# Shaping an antibody against RNA polymerase subunit delta

The target is the HTH HARE-type domain of the probable DNA-directed RNA polymerase subunit delta from Pediococcus pentosaceus. The site spans helices, strands and a short loop.

Target sequence: LSMIEVAHAILAKSGEPMAFVDLANAVQSYLDKTDEEFRNRLSQFYTDLNVDGSFISLGENTWGLRTW

Starting antibody Fv: VH: QLQLQESGPGLVKPSETLTLTCTVSGGSVSKSSYIDVWIRQPPGKGLEWIGHIVINGNSNYNPSLKSRVTVSVDTSKNQFSLKLNSVAATDTALYYCARALLEDMYGDDTIWGQGTLVTVSS VL: QSALTQPASVSGSPGQSITISCTGTSSDVGVYGDVSWYQQHPGKAPELMIYKDSERASGVSDRFSGSKSGNTASLTISGLQAEDEADYYCSSFDIALFLVFGGGTKLTVL

The two are predicted to dock like this:
């Protein structure tokens, strides 16, 4: 599963907005990635959230799903 | 080629609100997403990031300033703006605007304005 | 949010190599491959020299190189020249994507 697919599932399950750091940490935990495996992907993850039509920014880098 | 130009007052009184505007001109319409950024430098001191905004409304601000700062975009005028409330002498600085590619934040393709000096004085 | 730690000043003689350090944490310098270095001459705007830890910006001499080990990034200037005398700033994202600058290092060429 991609980071974006995991992020979508996490938000869908929680039903509430998450700050970027909290969402990223949850994605890392779900994928069972070490910090080394995960850290270099965080800027790409931020880019993907901003360009993906399924996600909406609620301001101050807080994320939810557009279907909400 | 894109050019960025800061505009606004050079002098602001303490406790008032500073508003600066960055006008983006030149260049072709791009398919890439951008972030629009404000950075400042007090005289004789170092650089301080103020914040940025993505066109989708996603903003991120320096925690030390976030209670007083707002960055906004006006796509119809090709402008983005900084509003800083309740200014004090410590807000005296050169203020720079910049635009960076979202996919390559602060990389080689980042365009900076020339900077505008704002002095906070009674 | 803490500034990245740089020495206040460094000096070297023409022709020598010098290194400027930029120390952060596992929450910023150690997280992303995104350390940048800026050169600023007196009265001028900062200019990007290095980005993504080690990539030289367009037009920048190969005398400038960047590297990173753990939570410390380094800018190395070889073949030091008088025009290299300037202030140098590092920057990195922290984990929340706040941009953090170092406090700056004044390089003096003696």
């Amino acid at each position: 599963l991609s980071m974006i697919e995991v992020a979508h599932a996490i938000l869908a399950k929680s039903g509430e907005p998450m700050a970027f750091v909290d969402l990223a940490n949850a994605v890392q935990s779900y994928l069972d990635k070490t910090d080394e495996e995960f850290r270099n992907r965080l800027s790409q993850f931020y880019t993907d959230l901003n360009v993906d039509g399924s996600f909406i920014s609620l301001g101050e880098n807080t994320w939810g799903l557009r279907t909400w | 080629q894109l050019q960025l130009q800061e505009s606004g007052p050079g002098l602001v009184k303490p406790s008032e609100t500073l508003t600066l505007t960055c006008t983006v001109s030149g260049g072709s319409v791009s398919k890439s997403s951008y972030i629009d950024v404000w950075i400042r430098q007090p005289p004789g001191k170092g650089l301080e990031w103020i914040g940025h905004i993505v066109i989708n409304g996603n903003s991120n601000y320096n925690p030390s300033l976030k209670s007083r700062v707002t960055v906004s975009v006006d796509t119809s005028k090709n402008q983005f703006s900084l509003k800083l409330n309740s200014v004090a002498a410590t807000d005296t600085a050169l203020y720079y605007c910049a635009r960076a590619l979202l996919e390559d934040m602060y990389g080689d393709d980042t365009i900076w304005g020339q900077g505008t000096l704002v002095t906070v004085s009674s | 949010q803490s500034a990245l730690t740089q020495p206040a000043s460094v000096s070297g003689s023409p022709g020598q190599s010098i290194t400027i350090s930029c120390t952060g944490t596992s929450s910023d310098v150690g997280v992303y491959g995104d350390v940048s270095w800026y050169q600023q001459h007196p009265g001028k705007a900062p200019e990007l020299m290095i980005y993504k830890d080690s990539e030289r910006a367009s037009g920048v001499s190969d005398r400038f190189s960047g590297s990173k080990s753990g939570n410390t990034a380094s800018l190395t200037i070889s073949g030091l020249q008088a025009e290299d005398e300037a202030d140098y700033y590092c920057s990195s994202f922290d984990i929340a994507l706040f941009l953090v600058f170092g406090g700056g290092t004044k390089l003096t060429v003696l």

Every structure and binding outcome here comes from computation rather than measurement. Numbering is sequential along each chain. Antibody residues are marked heavy or light, and all others are the target's. Each candidate is compared with the working design, the best so far.

## Glutamate in place of light Gly30

Would I regret ordering glutamate in place of light Gly30?

No, predicted binding improves. The backbone hydrogen bond from this CDR-L1 position to Arg39 disappears, and glutamate finds no steady partner. Light Leu97 gains packing against Leu42, but the contacts do not clearly explain the improvement. The substitution is carried forward.

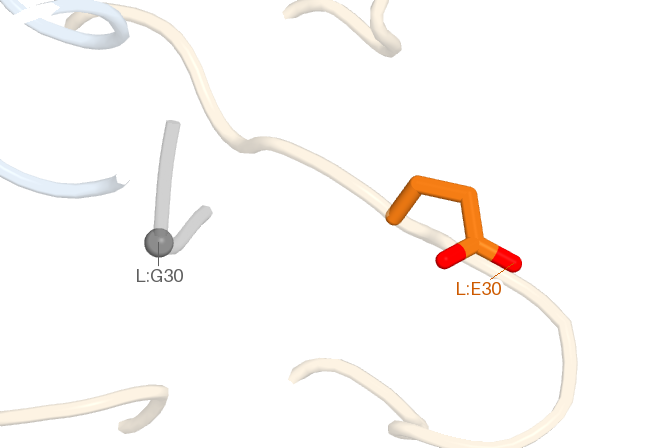
Glutamate (orange) in place of light Gly30 (gray), with the old binder laid onto the new pose and no target residue (blue elsewhere) close enough to draw. Dashes in these pictures mark polar contacts in a single prediction; the description keeps to bonds found in a majority of the models.

## Valine in place of light Ala96

How does valine in place of light Ala96 affect affinity?

Predicted affinity decreases. This CDR-L3 position trades a backbone hydrogen bond to Asn61 for packing against Val21, while light Leu97 loses Phe20 and Leu42. The branched side chain may displace the loop, and alanine stays.

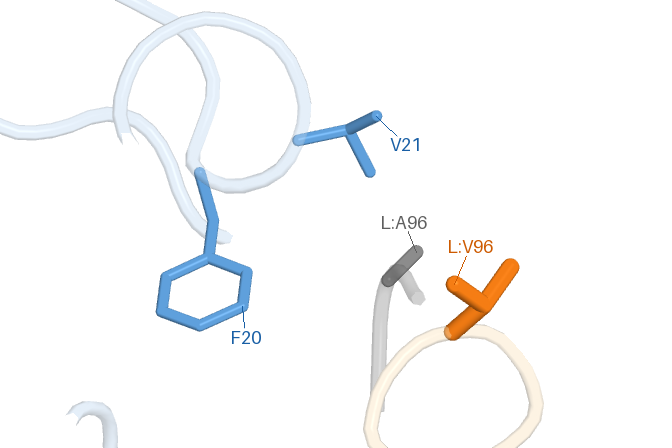
Valine in place of light Ala96, with target Phe20 and Val21.

## Arginine in place of heavy Asn60, phenylalanine in place of light Tyr32

Should I expect a boost from arginine in place of heavy Asn60 plus phenylalanine in place of light Tyr32?

No, expect a steep decline. Arginine still rests against Asn61 and phenylalanine still grazes Arg39, but heavy Asn58 loses its packing on Trp63. Neither substitution can be blamed separately, and both are dropped.

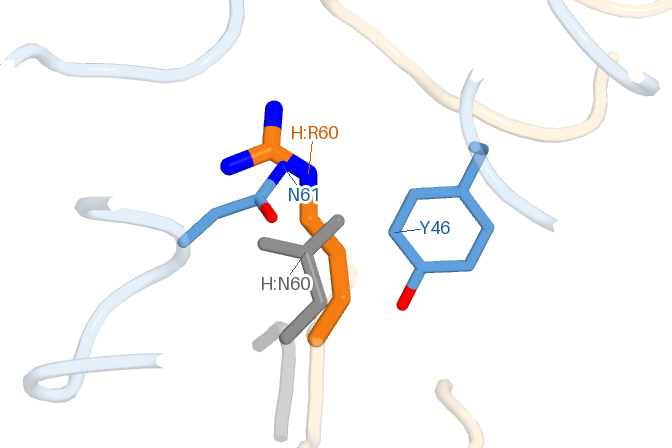
Arginine in place of heavy Asn60, with target Tyr46 and Asn61.

## Glycine in place of light Asp94

Would I regret ordering glycine in place of light Asp94?

Probably, as modelled binding worsens. Aspartate only brushes Leu42, and glycine makes no steady contact. Neighbouring light Ile95 loses Val21, perhaps because glycine loosens CDR-L3. Aspartate stays.

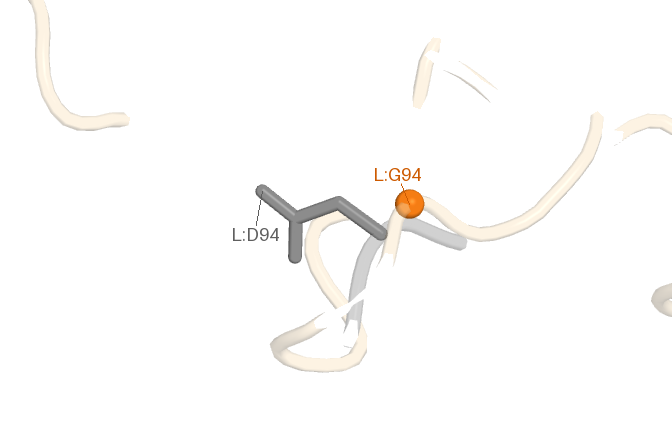
Glycine in place of light Asp94, with no target residue close enough to draw.

## Tryptophan in place of heavy His52, threonine in place of heavy Glu103

What happens to affinity with tryptophan in place of heavy His52 and threonine in place of heavy Glu103?

Predicted affinity falls sharply. Histidine hydrogen-bonds to and packs against Tyr46, and glutamate lies against Thr47, but their replacements cannot be placed reliably. Tryptophan may be too bulky, though either substitution could be responsible. Neither is kept.

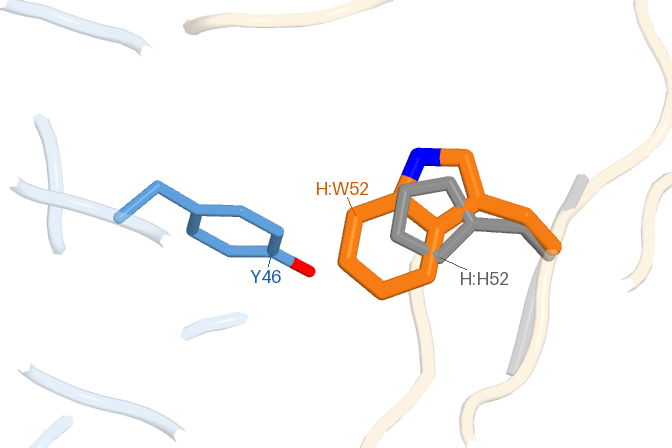
Tryptophan in place of heavy His52, laid onto the earlier design's pose, with target Tyr46.

## Phenylalanine in place of light Ile95

Should I expect phenylalanine in place of light Ile95 to boost binding?

No, expect little change. Isoleucine packs against Val21 and Leu42, and the ring also reaches Ala24, Asn25 and Phe38. Either hydrophobic side chain seems adequate for this patch, so isoleucine stays.

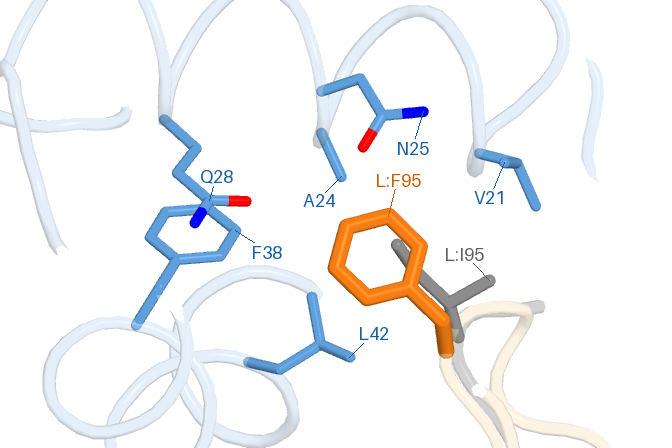
Phenylalanine in place of light Ile95, with target Val21, Phe38 and Leu42.

## Phenylalanine in place of heavy Asn58

Is phenylalanine in place of heavy Asn58 an order I'd regret?

Probably, since predicted binding is far worse. This CDR-H2 asparagine hydrogen-bonds to Tyr46, Asn50 and Ser57 and nestles against Trp63. The candidate yields no trustworthy pose, but a large nonpolar ring presumably cannot do the amide's job. Asparagine stays.

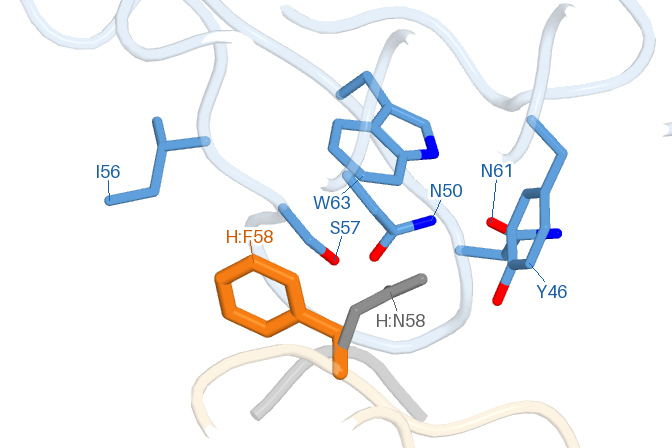
Phenylalanine in place of heavy Asn58, with target Tyr46, Asn50, Ser57 and Trp63.

## Aspartate in place of light Gly33

How does aspartate in place of light Gly33 affect affinity?

No discernible effect is predicted. Glycine grazes Arg39, whereas aspartate meets Asn40 and hydrogen-bonds to Ser43. The cost of stripping water from a carboxylate may offset these gains. Glycine stays.

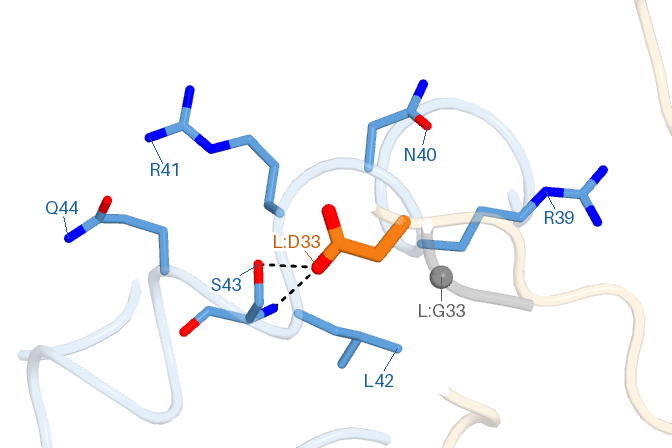
Aspartate in place of light Gly33, with target Arg39, Asn40 and Ser43.

## Threonine in place of heavy Asn58, phenylalanine in place of light Ile95

Should I expect a boost from threonine in place of heavy Asn58 plus phenylalanine in place of light Ile95?

No, expect a decline. Threonine keeps the hydrogen bond to Asn50 but loses those to Tyr46 and Ser57, while phenylalanine touches only Leu42. Phenylalanine alone is about neutral, which points to threonine's shorter reach. Both are dropped.

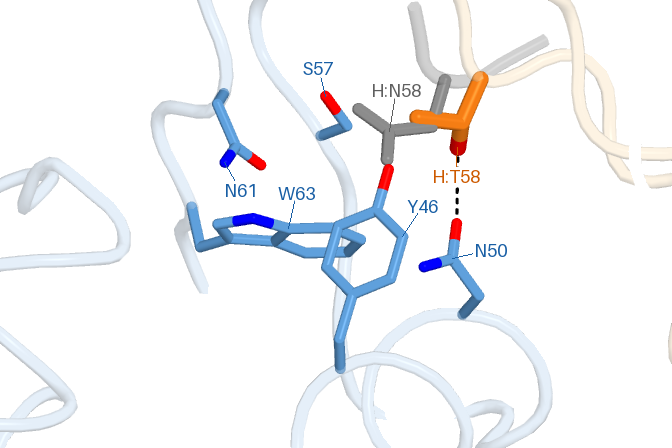
Threonine in place of heavy Asn58, with target Tyr46, Asn50 and Ser57.

## Threonine in place of heavy Ser59, methionine in place of light Leu97

Would I regret ordering threonine in place of heavy Ser59 with methionine in place of light Leu97?

No, modelled binding improves. Serine only skims Glu60 and Asn61, whereas threonine hydrogen-bonds to their backbone. Flexible methionine keeps leucine's packing against Phe20, Leu42 and Tyr46 and adds Ser43. Heavy Asn58 and heavy Asn60 also gain hydrogen bonds to Asn61. The credit cannot be divided, and both substitutions are carried forward.

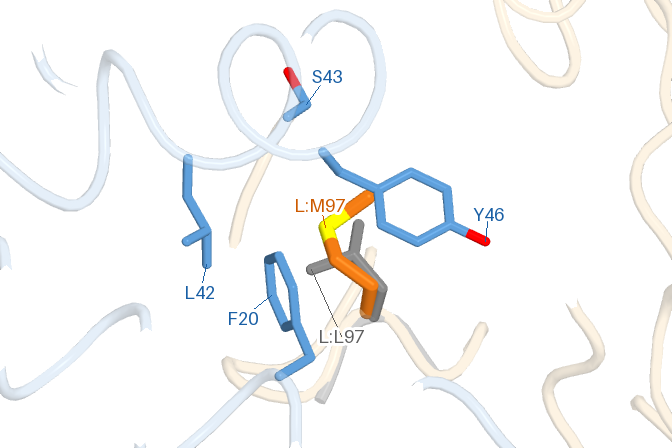
Methionine in place of light Leu97, with target Phe20, Leu42, Ser43 and Tyr46.

## Serine in place of light Asp34

What does serine in place of light Asp34 do to affinity?

Computed affinity is about the same. Aspartate brushes Ser43 and serine has no lasting contact, suggesting that this charge matters little. The working design stands.

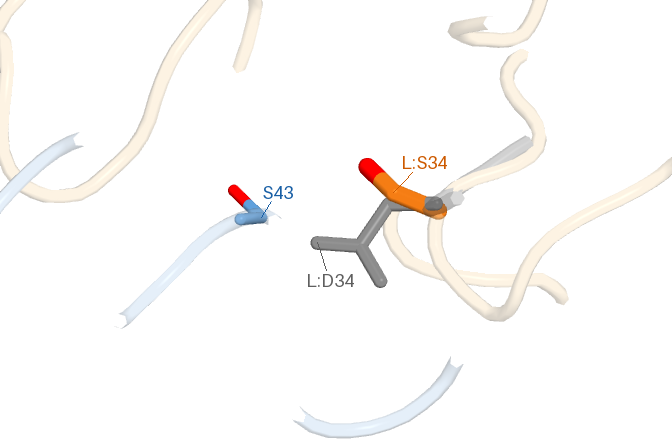
Serine in place of light Asp34, with target Ser43.

## Phenylalanine in place of light Asp94

Should I expect phenylalanine in place of light Asp94 to boost binding?

No, expect a decline. The faint contact with Leu42 goes, as does heavy Asn60's hydrogen bond to Asn61. Since tiny and bulky replacements both fare worse, aspartate may help through loop shape or charge. It stays.

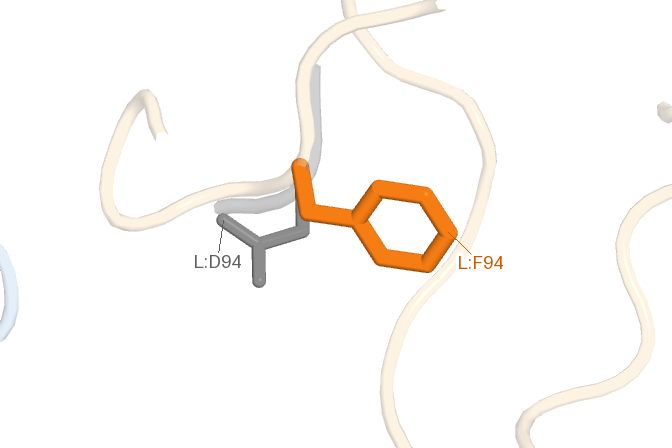
Phenylalanine in place of light Asp94, with no target residue within drawing range.

## Histidine in place of light Phe98

Is histidine in place of light Phe98 an order I'd regret?

No, predicted binding improves greatly. Neither ring steadily touches the target. Elsewhere, heavy His52 gains packing against Tyr46 and heavy Asn60 loses its hydrogen bond to Asn61. These contacts do not explain so large a gain, though the smaller, more polar ring might act within the antibody. Histidine is carried forward.

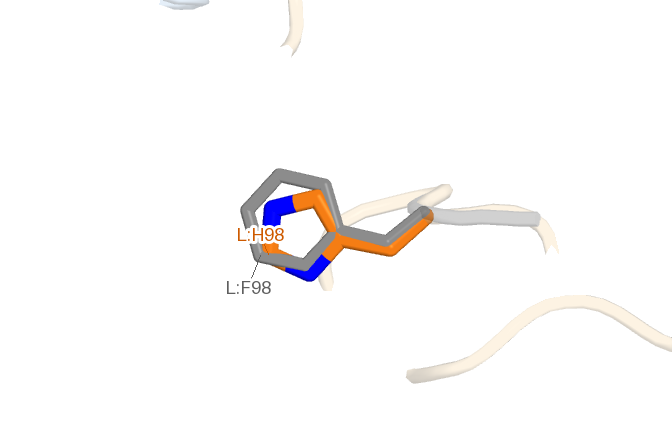
Histidine in place of light Phe98, with no target residue near enough to show.

## Tryptophan in place of light Val31

How does tryptophan in place of light Val31 affect affinity?

No clear effect is predicted. Both residues merely graze Arg39, so the extra bulk apparently finds little to pack against. Valine stays.

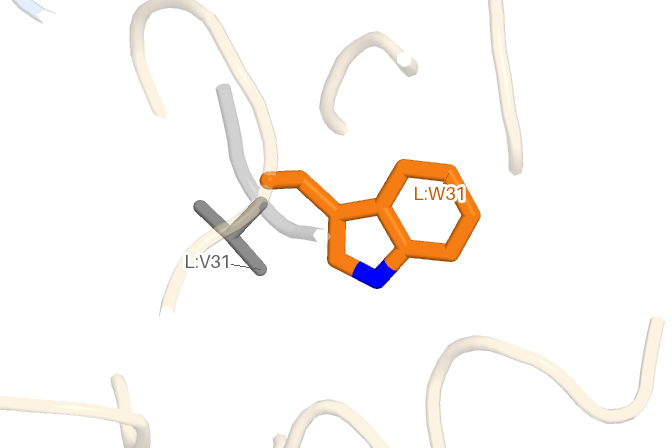
Tryptophan in place of light Val31, with no target residue close enough to draw.

## Threonine in place of heavy Asn58, lysine in place of heavy Thr59

Should I expect a boost from threonine in place of heavy Asn58 plus lysine in place of heavy Thr59?

No, expect a decline. The new threonine loses Trp63 and hydrogen-bonds only to Asn50, while lysine gives up the backbone bonds to Glu60 and Asn61. Both losses may contribute, and neither substitution is kept.

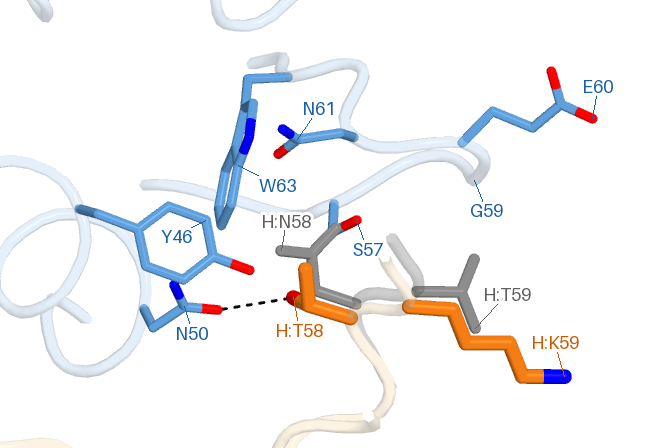
Threonine in place of heavy Asn58 and lysine in place of heavy Thr59, with target Asn50, Ser57, Glu60 and Asn61.

## What does this target want from a binder?

The best design carries heavy Thr59 and light Glu30, Met97 and His98, and is predicted to bind far better than the start.

Final sequence: VH: QLQLQESGPGLVKPSETLTLTCTVSGGSVSKSSYIDVWIRQPPGKGLEWIGHIVINGNTNYNPSLKSRVTVSVDTSKNQFSLKLNSVAATDTALYYCARALLEDMYGDDTIWGQGTLVTVSS VL: QSALTQPASVSGSPGQSITISCTGTSSDVEVYGDVSWYQQHPGKAPELMIYKDSERASGVSDRFSGSKSGNTASLTISGLQAEDEADYYCSSFDIAMHLVFGGGTKLTVL

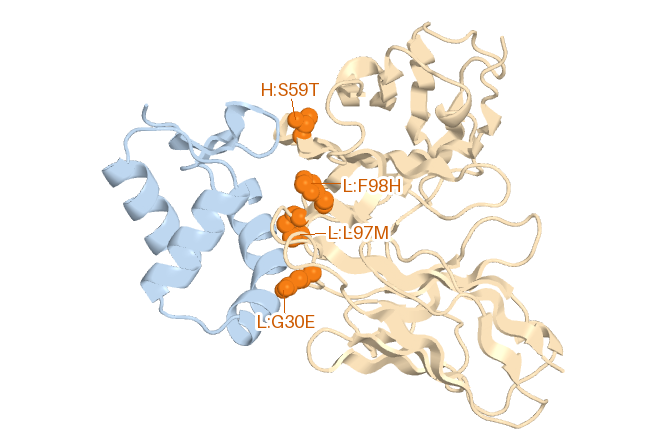
The final complex, with the target pale blue, the binder pale orange and side chains that differ from the start as orange spheres.

The predictions favor compact polar side chains in CDR-H2: heavy His52 at Tyr46, heavy Asn56 at Asn50, heavy Asn58 linking Tyr46, Asn50, Ser57 and Asn61, and heavy Thr59 along the target's loop. Heavy Lys66 adds a salt bridge to Glu60.

Against the helices they favor hydrophobic packing: heavy Leu102 at Thr47 and Val51, heavy Met105 at Tyr46, light Ile95 at Val21 and Phe38, and light Met97 across Phe20, Leu42 and Tyr46. They also prefer the small light Ala96 and, despite scant direct contact, light Asp94 and light His98.

They disfavor phenylalanine or threonine in place of heavy Asn58, and candidates that include larger residues in CDR-H2 fare worse. Extra contacts alone do not ensure better predicted binding.